Q: What is the target?

A: A death-on-curing protein from Ancylobacter. The binder is a nanobody.

Q: The target sequence is: MSEPRWISADFVIELNRRLVEISGEPFLLRDEGLLESALAVPQNRWHYDQVQDLPLLGLGLAIAIGKNHPFGQGNKRTAWAAMLAFFAVNRLALLDEDAVAHADMFIAVVTGELPAENLLAAMTIREE

The starting binder is: EVQLVESGGGLVQAGGSLRLSCVASGINARVDFMAWYRQPPGNERDWVATILDSNIQYADSVKGRFTVSRDNAKNTLYLQMNSLEPEDTATYYCWDYLRQIWGQGTLVTVSS

Predicted starting complex, target first:
């Protein structure tokens, strides 16, 4: 498997900016280092842990953003959207737009109350 | 109630061109973070292109033939499709990353 296409910090920052604008929340990047650390998580797993499962790498990206809280508002929404963008640029499609995308399961994964593999198993992702 | 409505599909001969539109409606509707997908008859959806603010990426199969653009004043995303081939036959959908919704689709048929 060739190296995946990675999502940039600039993209995630603009994603958050638009998301909070839609909800009327203020934009704030609290710590760029926390964002860059989160973006490195799936890259390090690919490079050093031999993780090549793109759905797992994408969910790991979302969890890292959600846990690191680099923004003032919208961290979990931004994390989820960044994962979907990661899937898209790596030719993955989430086939079902229903309950799999619900924020409750993702929130529970971020807090450690639900194992990540349970959320991954609930997602219908097609590789191309 | 935010909705995405695609239009501009139809029957076109190979080598021809079409321009698709995706109109976003609703309070605070935007077309900044969008994608185009397509679903060929009897097959699953394939990614076509993504526009993420000013960053645009295309699937290899359409690069050089398809162009994404937008008109923010009209909340409209466009897909200009040139040099169409029979394998481009599909229902084309737009996807909104911010609201996580799909459009209803517009059918493009490319005849040989």
């Amino acid at each position: 498997m060739s190296e995946p296409r990675w999502i940039s910090a600039d993209f995630v920052i603009e994603l958050n900016r638009r998301l909070v604008e839609i909800s009327g929340e203020p934009f704030l990047l609290r710590d760029e280092g926390l964002l860059e650390s989160a973006l490195a998580v799936p890259q390090n797993r690919w490079h050093y842990d031999q993780v090549q499962d793109l759905p797992l790498l994408g969910l790991g990206l979302a969890i890292a953003i959600g846990k690191n809280h680099p923004f003032g508002q919208g961290n979990k929404r931004t994390a989820w959207a960044a994962m979907l963008a990661f899937f898209a640029v790596n030719r993955l499609a989430l086939l079902d737009e229903d309950a799999v995308a619900h924020a409750d399961m993702f929130i529970a994964v971020v807090t450690g109350e639900l194992p990540a593999e349970n959320l991954l198993a609930a997602m219908t992702i097609r590789e191309e | 109630e935010v909705q995405l409505v695609e239009s501009g599909g139809g029957l076109v001969q190979a080598g021809g061109s079409l321009r698709l539109s995706c109109v976003a409606s609703g309070i605070n509707a935007r077309v900044d973070f969008m994608a185009w997908y397509r679903q060929p008859p009897g097959n699953e959806r394939d990614w076509v292109a993504t526009i993420l603010d000013s960053n645009i990426q295309y699937a290899d199969s359409v690069k050089g033939r398809f162009t994404v653009s937008r008109d923010n004043a009209k909340n409209t995303l466009y897909l200009q499709m040139n040099s169409l081939e029979p394998e481009d036959t599909a229902t084309y959908y737009c996807w909104d990353y911010l609201r996580q919704i799909w459009g209803q689709g517009t059918l493009v048929t490319v005849s040989s």

Where do they meet?

A: Mainly on target helices bearing F11, L15, R18, L84 and A88, and on neighbouring loops. Numbering runs sequentially along each chain, without an antibody scheme. All structures and binding effects here, however plausible, are computed rather than measured.

Q: The starting binder is our template. Its L52, in CDR2, rests against target F11. Does L52R weaken or strengthen the grip?

A: It is predicted to weaken it greatly. No reliable pose emerges, probably because a charged side chain suits this hydrophobic spot poorly.

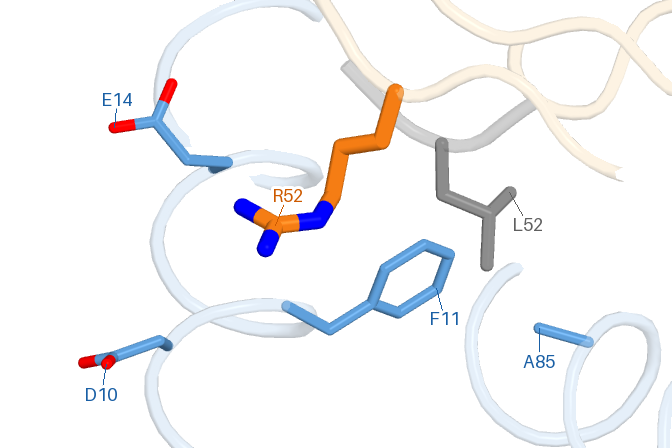
L52R near target F11, E14 and A85, with the old side chain gray, the new one orange and target residues blue. Dashes in these pictures mark polar contacts in a single prediction; the text counts only contacts that most of the models share.

Q: Binder I101, in CDR3, has no steady target contact. How would you describe the impact of I101L?

A: Negligible, by prediction. Leucine makes no lasting contact either, and although some contacts shift elsewhere, the template stays.

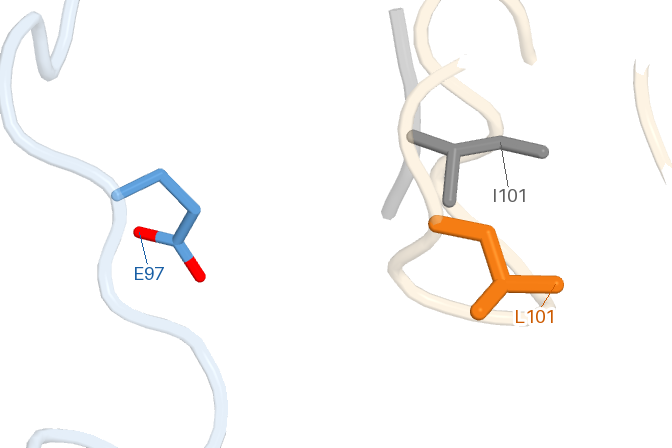
I101L near target E97.

Q: In CDR2, D53 lies near the like-charged target E14, while N55 touches nothing consistently. Does D53S with N55G strengthen the hold?

A: No, predicted binding gets much weaker, with no dependable pose. Removing a repulsion should help, so the contacts don't explain this; either mutation might unsettle the loop.

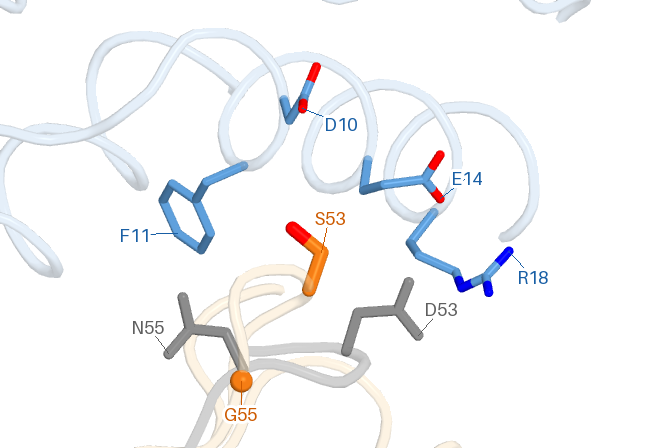
D53S and N55G laid onto the template's pose, near target F11, E14 and R18.

Q: Binder L52 touches target F11, and R99 in CDR3 touches target I22. Is the L52F, R99I variant going to bind worse?

A: Yes, worse in the prediction, and its placement is uncertain. The ring may crowd F11, but the two mutations can't be separated.

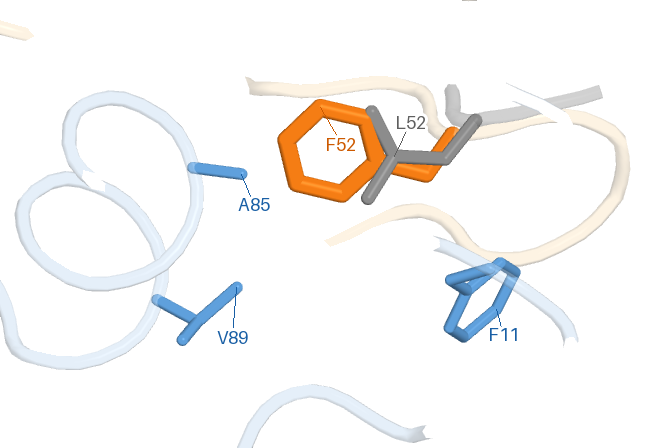
L52F near target F11, A85 and V89.

Q: Binder Y97, in CDR3, lies against target L84 and A85. Is Y97W beneficial, detrimental or neutral?

A: Strongly detrimental, as modelled. No convincing pose forms, suggesting that tryptophan is too bulky against this helix.

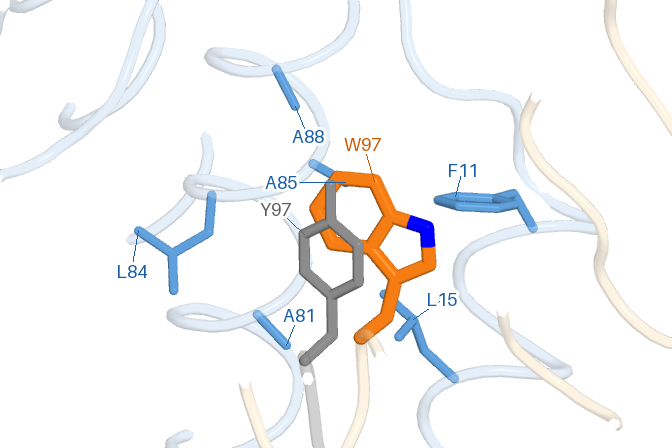
Y97W near target L15, L84, A85 and A88.

Q: L52A with Y97A trims the side chains touching target F11, L84 and A85. Is the grip weaker or stronger?

A: Predicted to be far weaker, without a settled pose. Two alanines probably leave too little hydrophobic surface, though either could be responsible.

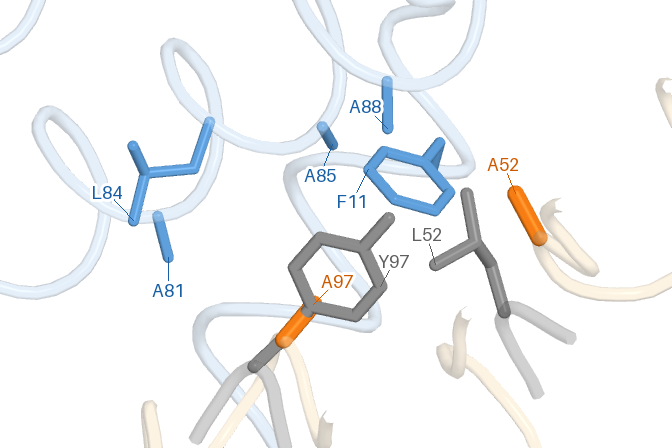
L52A and Y97A near target F11, L84 and A85.

Q: Binder Q57, in CDR2, touches target V89. Q100, in CDR3, hydrogen-bonds to target W80 and touches L84. What is the impact of Q57Y with Q100R?

A: Very positive, by prediction, and this design becomes the template. Y57 keeps the V89 contact. R100 lies against target W80 and A99, hydrogen-bonds to the A99 backbone and forms a salt bridge with target E97. Binder L52 also gains target A85. A ring plausibly suits valine, and arginine an acidic neighbour, but neither mutation can take sole credit.

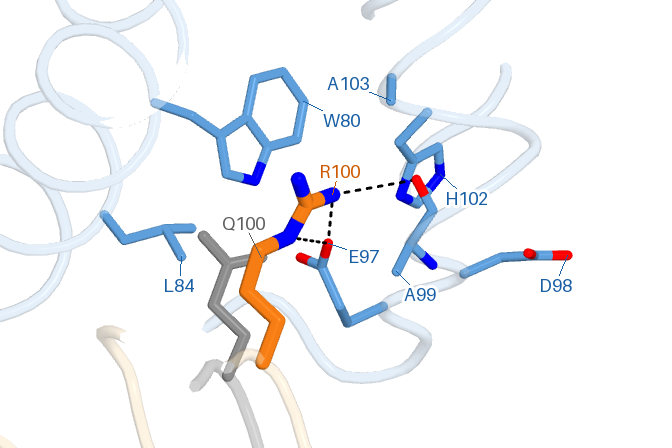
Q100R near target W80, E97 and A99.

Q: Binder N55 has no steady partner on the target. Does N55L strengthen the hold?

A: No, modelled binding gets weaker. Leucine finds no partner either, and binder R100 loses its salt bridge while others form or shift elsewhere. The effect seems indirect.

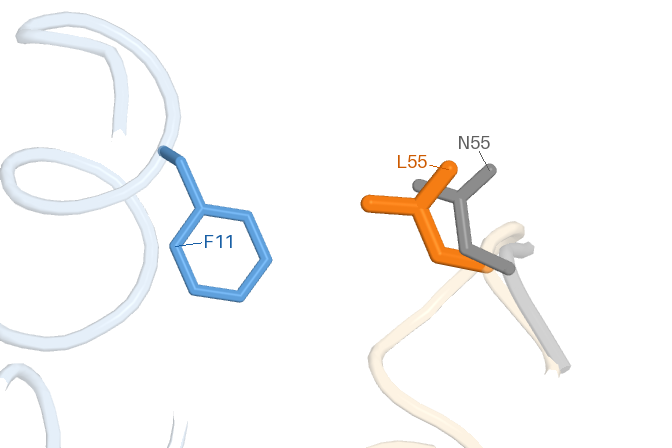
N55L near target F11.

Q: Binder A29, in CDR1, makes no lasting target contact. Will the A29S variant bind worse?

A: No, about equally, as predicted. Serine also stays clear of the target, so the template is unchanged.

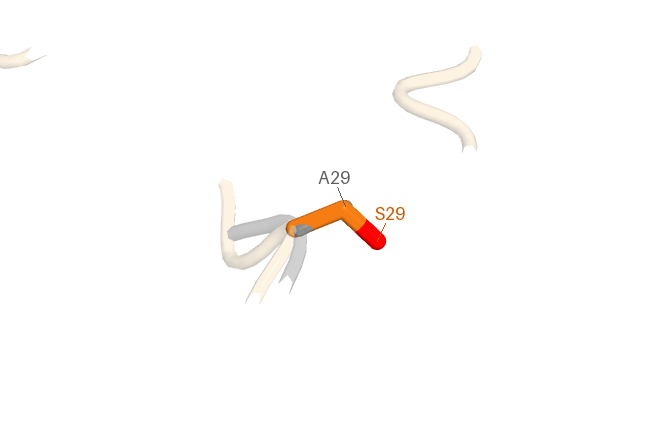
A29S, with no target residue close enough to draw.

Q: Binder L52 now touches both target F11 and A85. Which label fits L52M: beneficial, detrimental or neutral?

A: Highly detrimental, in the prediction. Methionine touches A85 and A88 but loses F11, suggesting that leucine's shape matters as well as its hydrophobicity.

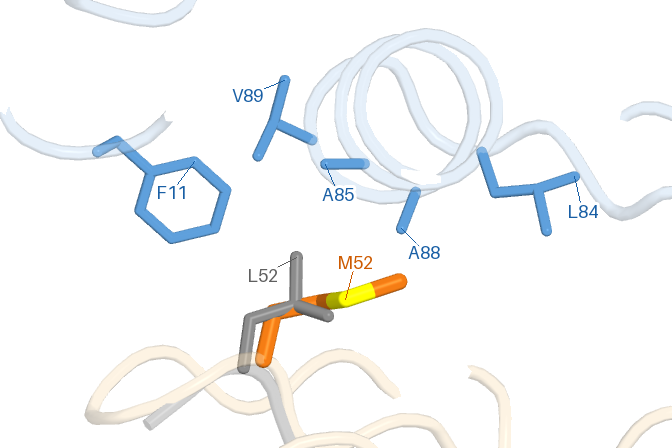
L52M near target F11, A85 and A88.

Q: Binder T50, in CDR2, rests on target A88. Does T50L weaken or strengthen the grip?

A: It is expected to weaken it sharply. Leucine still touches A88, but binder Y37 loses target L95 and binder W95 loses target E97. The larger side chain may shift the whole face.

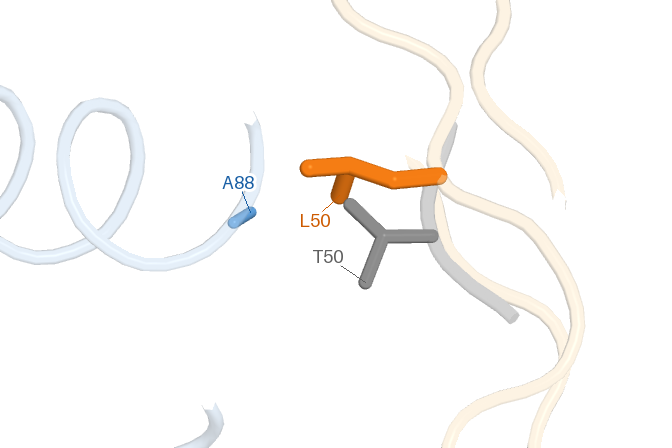
T50L near target A88.

Q: In CDR1, A29 has no steady contact, while R30 forms a salt bridge with target E21 near the like-charged R18. What is the impact of A29S with R30G?

A: Very negative, as computed. S29 gains a backbone hydrogen bond with R18, but glycine loses the salt bridge. Since A29S alone is neutral, R30G is the likely cause, through lost charge pairing or a looser loop.

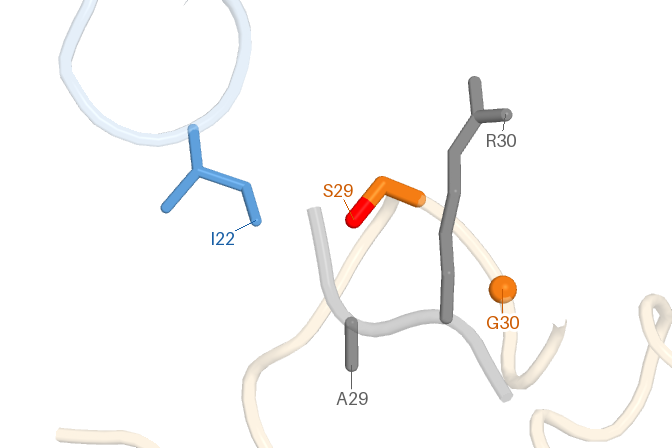
A29S and R30G near target I22, with the old binder laid onto the new pose.

Q: Binder D32, also in CDR1, forms a salt bridge with target R18. Does D32S strengthen the hold?

A: No, predicted binding gets far weaker, and no trustworthy pose remains. Serine cannot balance the arginine's charge, so that pair probably anchors the loop.

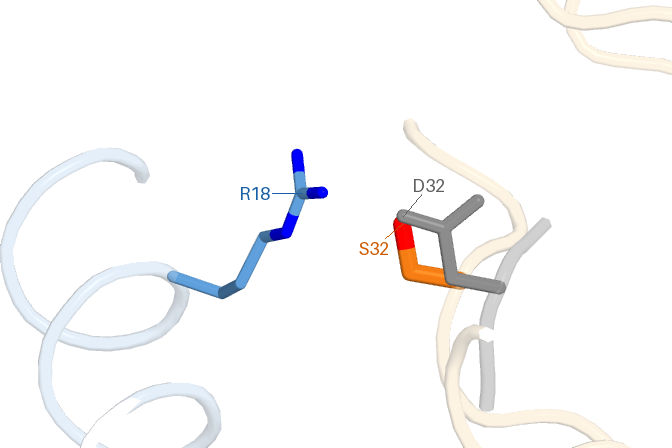
D32S near target R18.

Q: Binder F33, in CDR1, touches target F11, L15 and R18, and L52 touches F11 and A85. Will the F33Y, L52I variant bind worse?

A: Yes, much worse by prediction, with no clear pose. An added hydroxyl or altered branching could each spoil a snug hydrophobic fit.

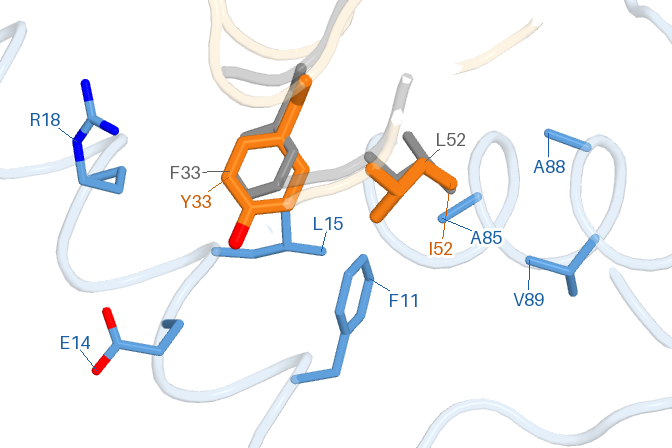
F33Y and L52I near target F11, L15, R18 and A85.

Q: Binder Y57 touches target V89, and R100 engages target W80, E97 and A99. Is Y57Q with R100S beneficial, detrimental or neutral?

A: Severely detrimental, as modelled, with no reliable pose. Serine lacks arginine's reach and charge, and glutamine lacks tyrosine's ring, but again both positions change together.

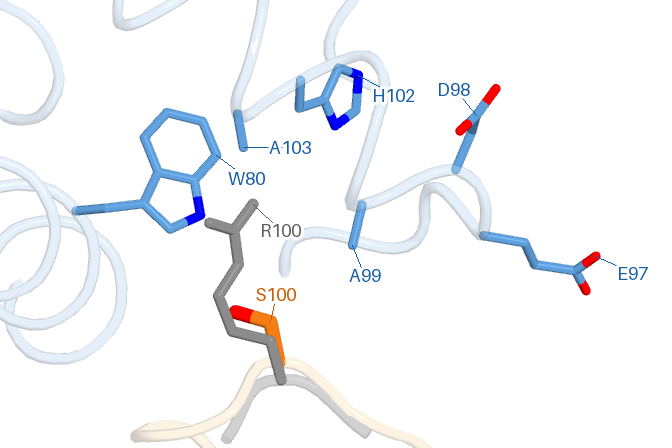
R100S near target W80, E97 and A99.

Q: Binder Y97 now rests against target L84. Does Y97I weaken or strengthen the grip?

A: It is predicted to strengthen it greatly, and this design becomes the template. Isoleucine only grazes L84, but binder W47 gains target R91 and R126 while losing E128, and binder Y57 gains target A88. A compact hydrophobic residue may let the surrounding face settle better, which fits tryptophan faring badly.

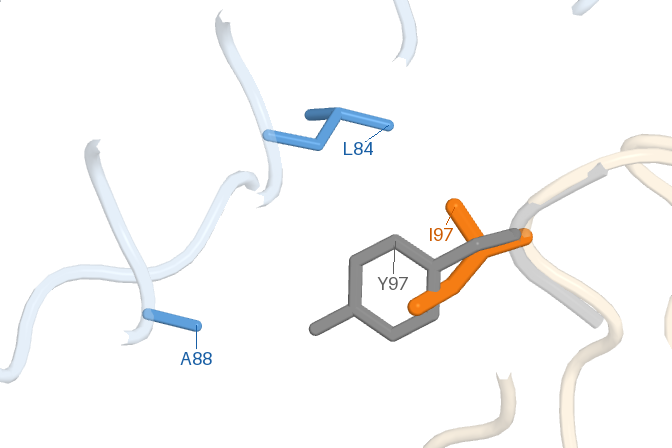
Y97I near target L84 and A88.

Q: Binder A59, in CDR2, just brushes target R126 and E128. What is the impact of A59H?

A: Strongly negative, by prediction. Histidine touches and hydrogen-bonds to E128, but binder W47 loses target R126 and Y57 loses target A88. Its bulk probably displaces more useful packing.

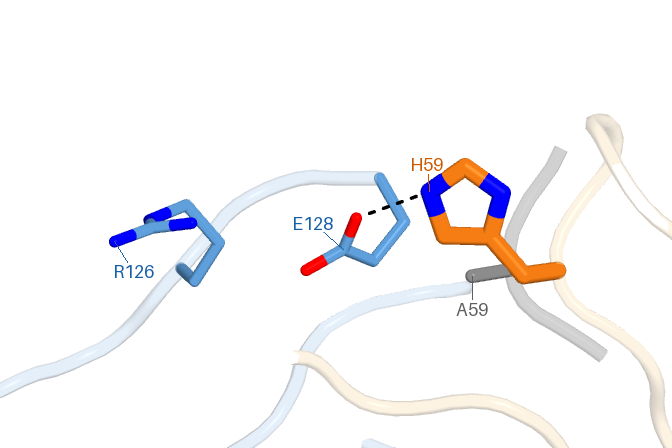
A59H near target R126 and E128.

Q: Which design is best overall?

A: The one carrying Q57Y, Y97I and Q100R, with a confidently modelled interface and predicted binding far better than at the start: EVQLVESGGGLVQAGGSLRLSCVASGINARVDFMAWYRQPPGNERDWVATILDSNIYYADSVKGRFTVSRDNAKNTLYLQMNSLEPEDTATYYCWDILRRIWGQGTLVTVSS

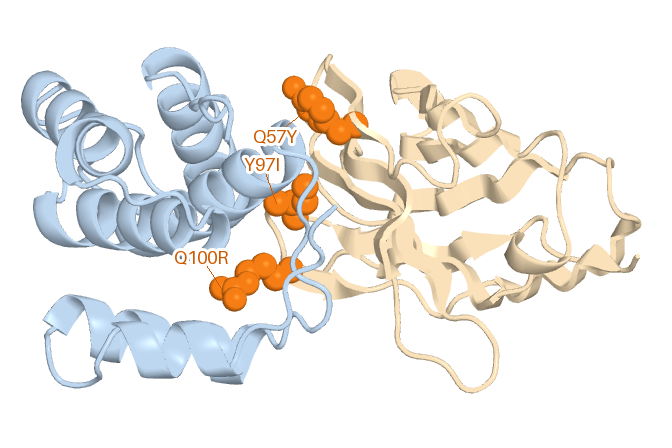
The final complex, with the target pale blue, the binder pale orange and the changed side chains as orange spheres.

Q: What does this target want from a binder?

A: The predictions favor a closely fitted hydrophobic centre: binder F33 on target F11 and L15, and L52 on F11 and A85. Binder L98 covers target L19 and I22, though it is never varied. At the charged edge, they favor acidic D32 facing target R18 and basic R30 facing target E21.

They also favor compact isoleucine at binder position 97, and the pairing of aromatic Y57 on target A88 and V89 with long R100 on target W80 and A99. R100's salt bridge is missing from the final model, so its packing may matter more than its charge.

They disfavor replacing binder L52, removing the CDR1 salt bridges, putting leucine at 55, and adding bulk at 50, 59 or 97, even when the larger residue gains a hydrogen bond.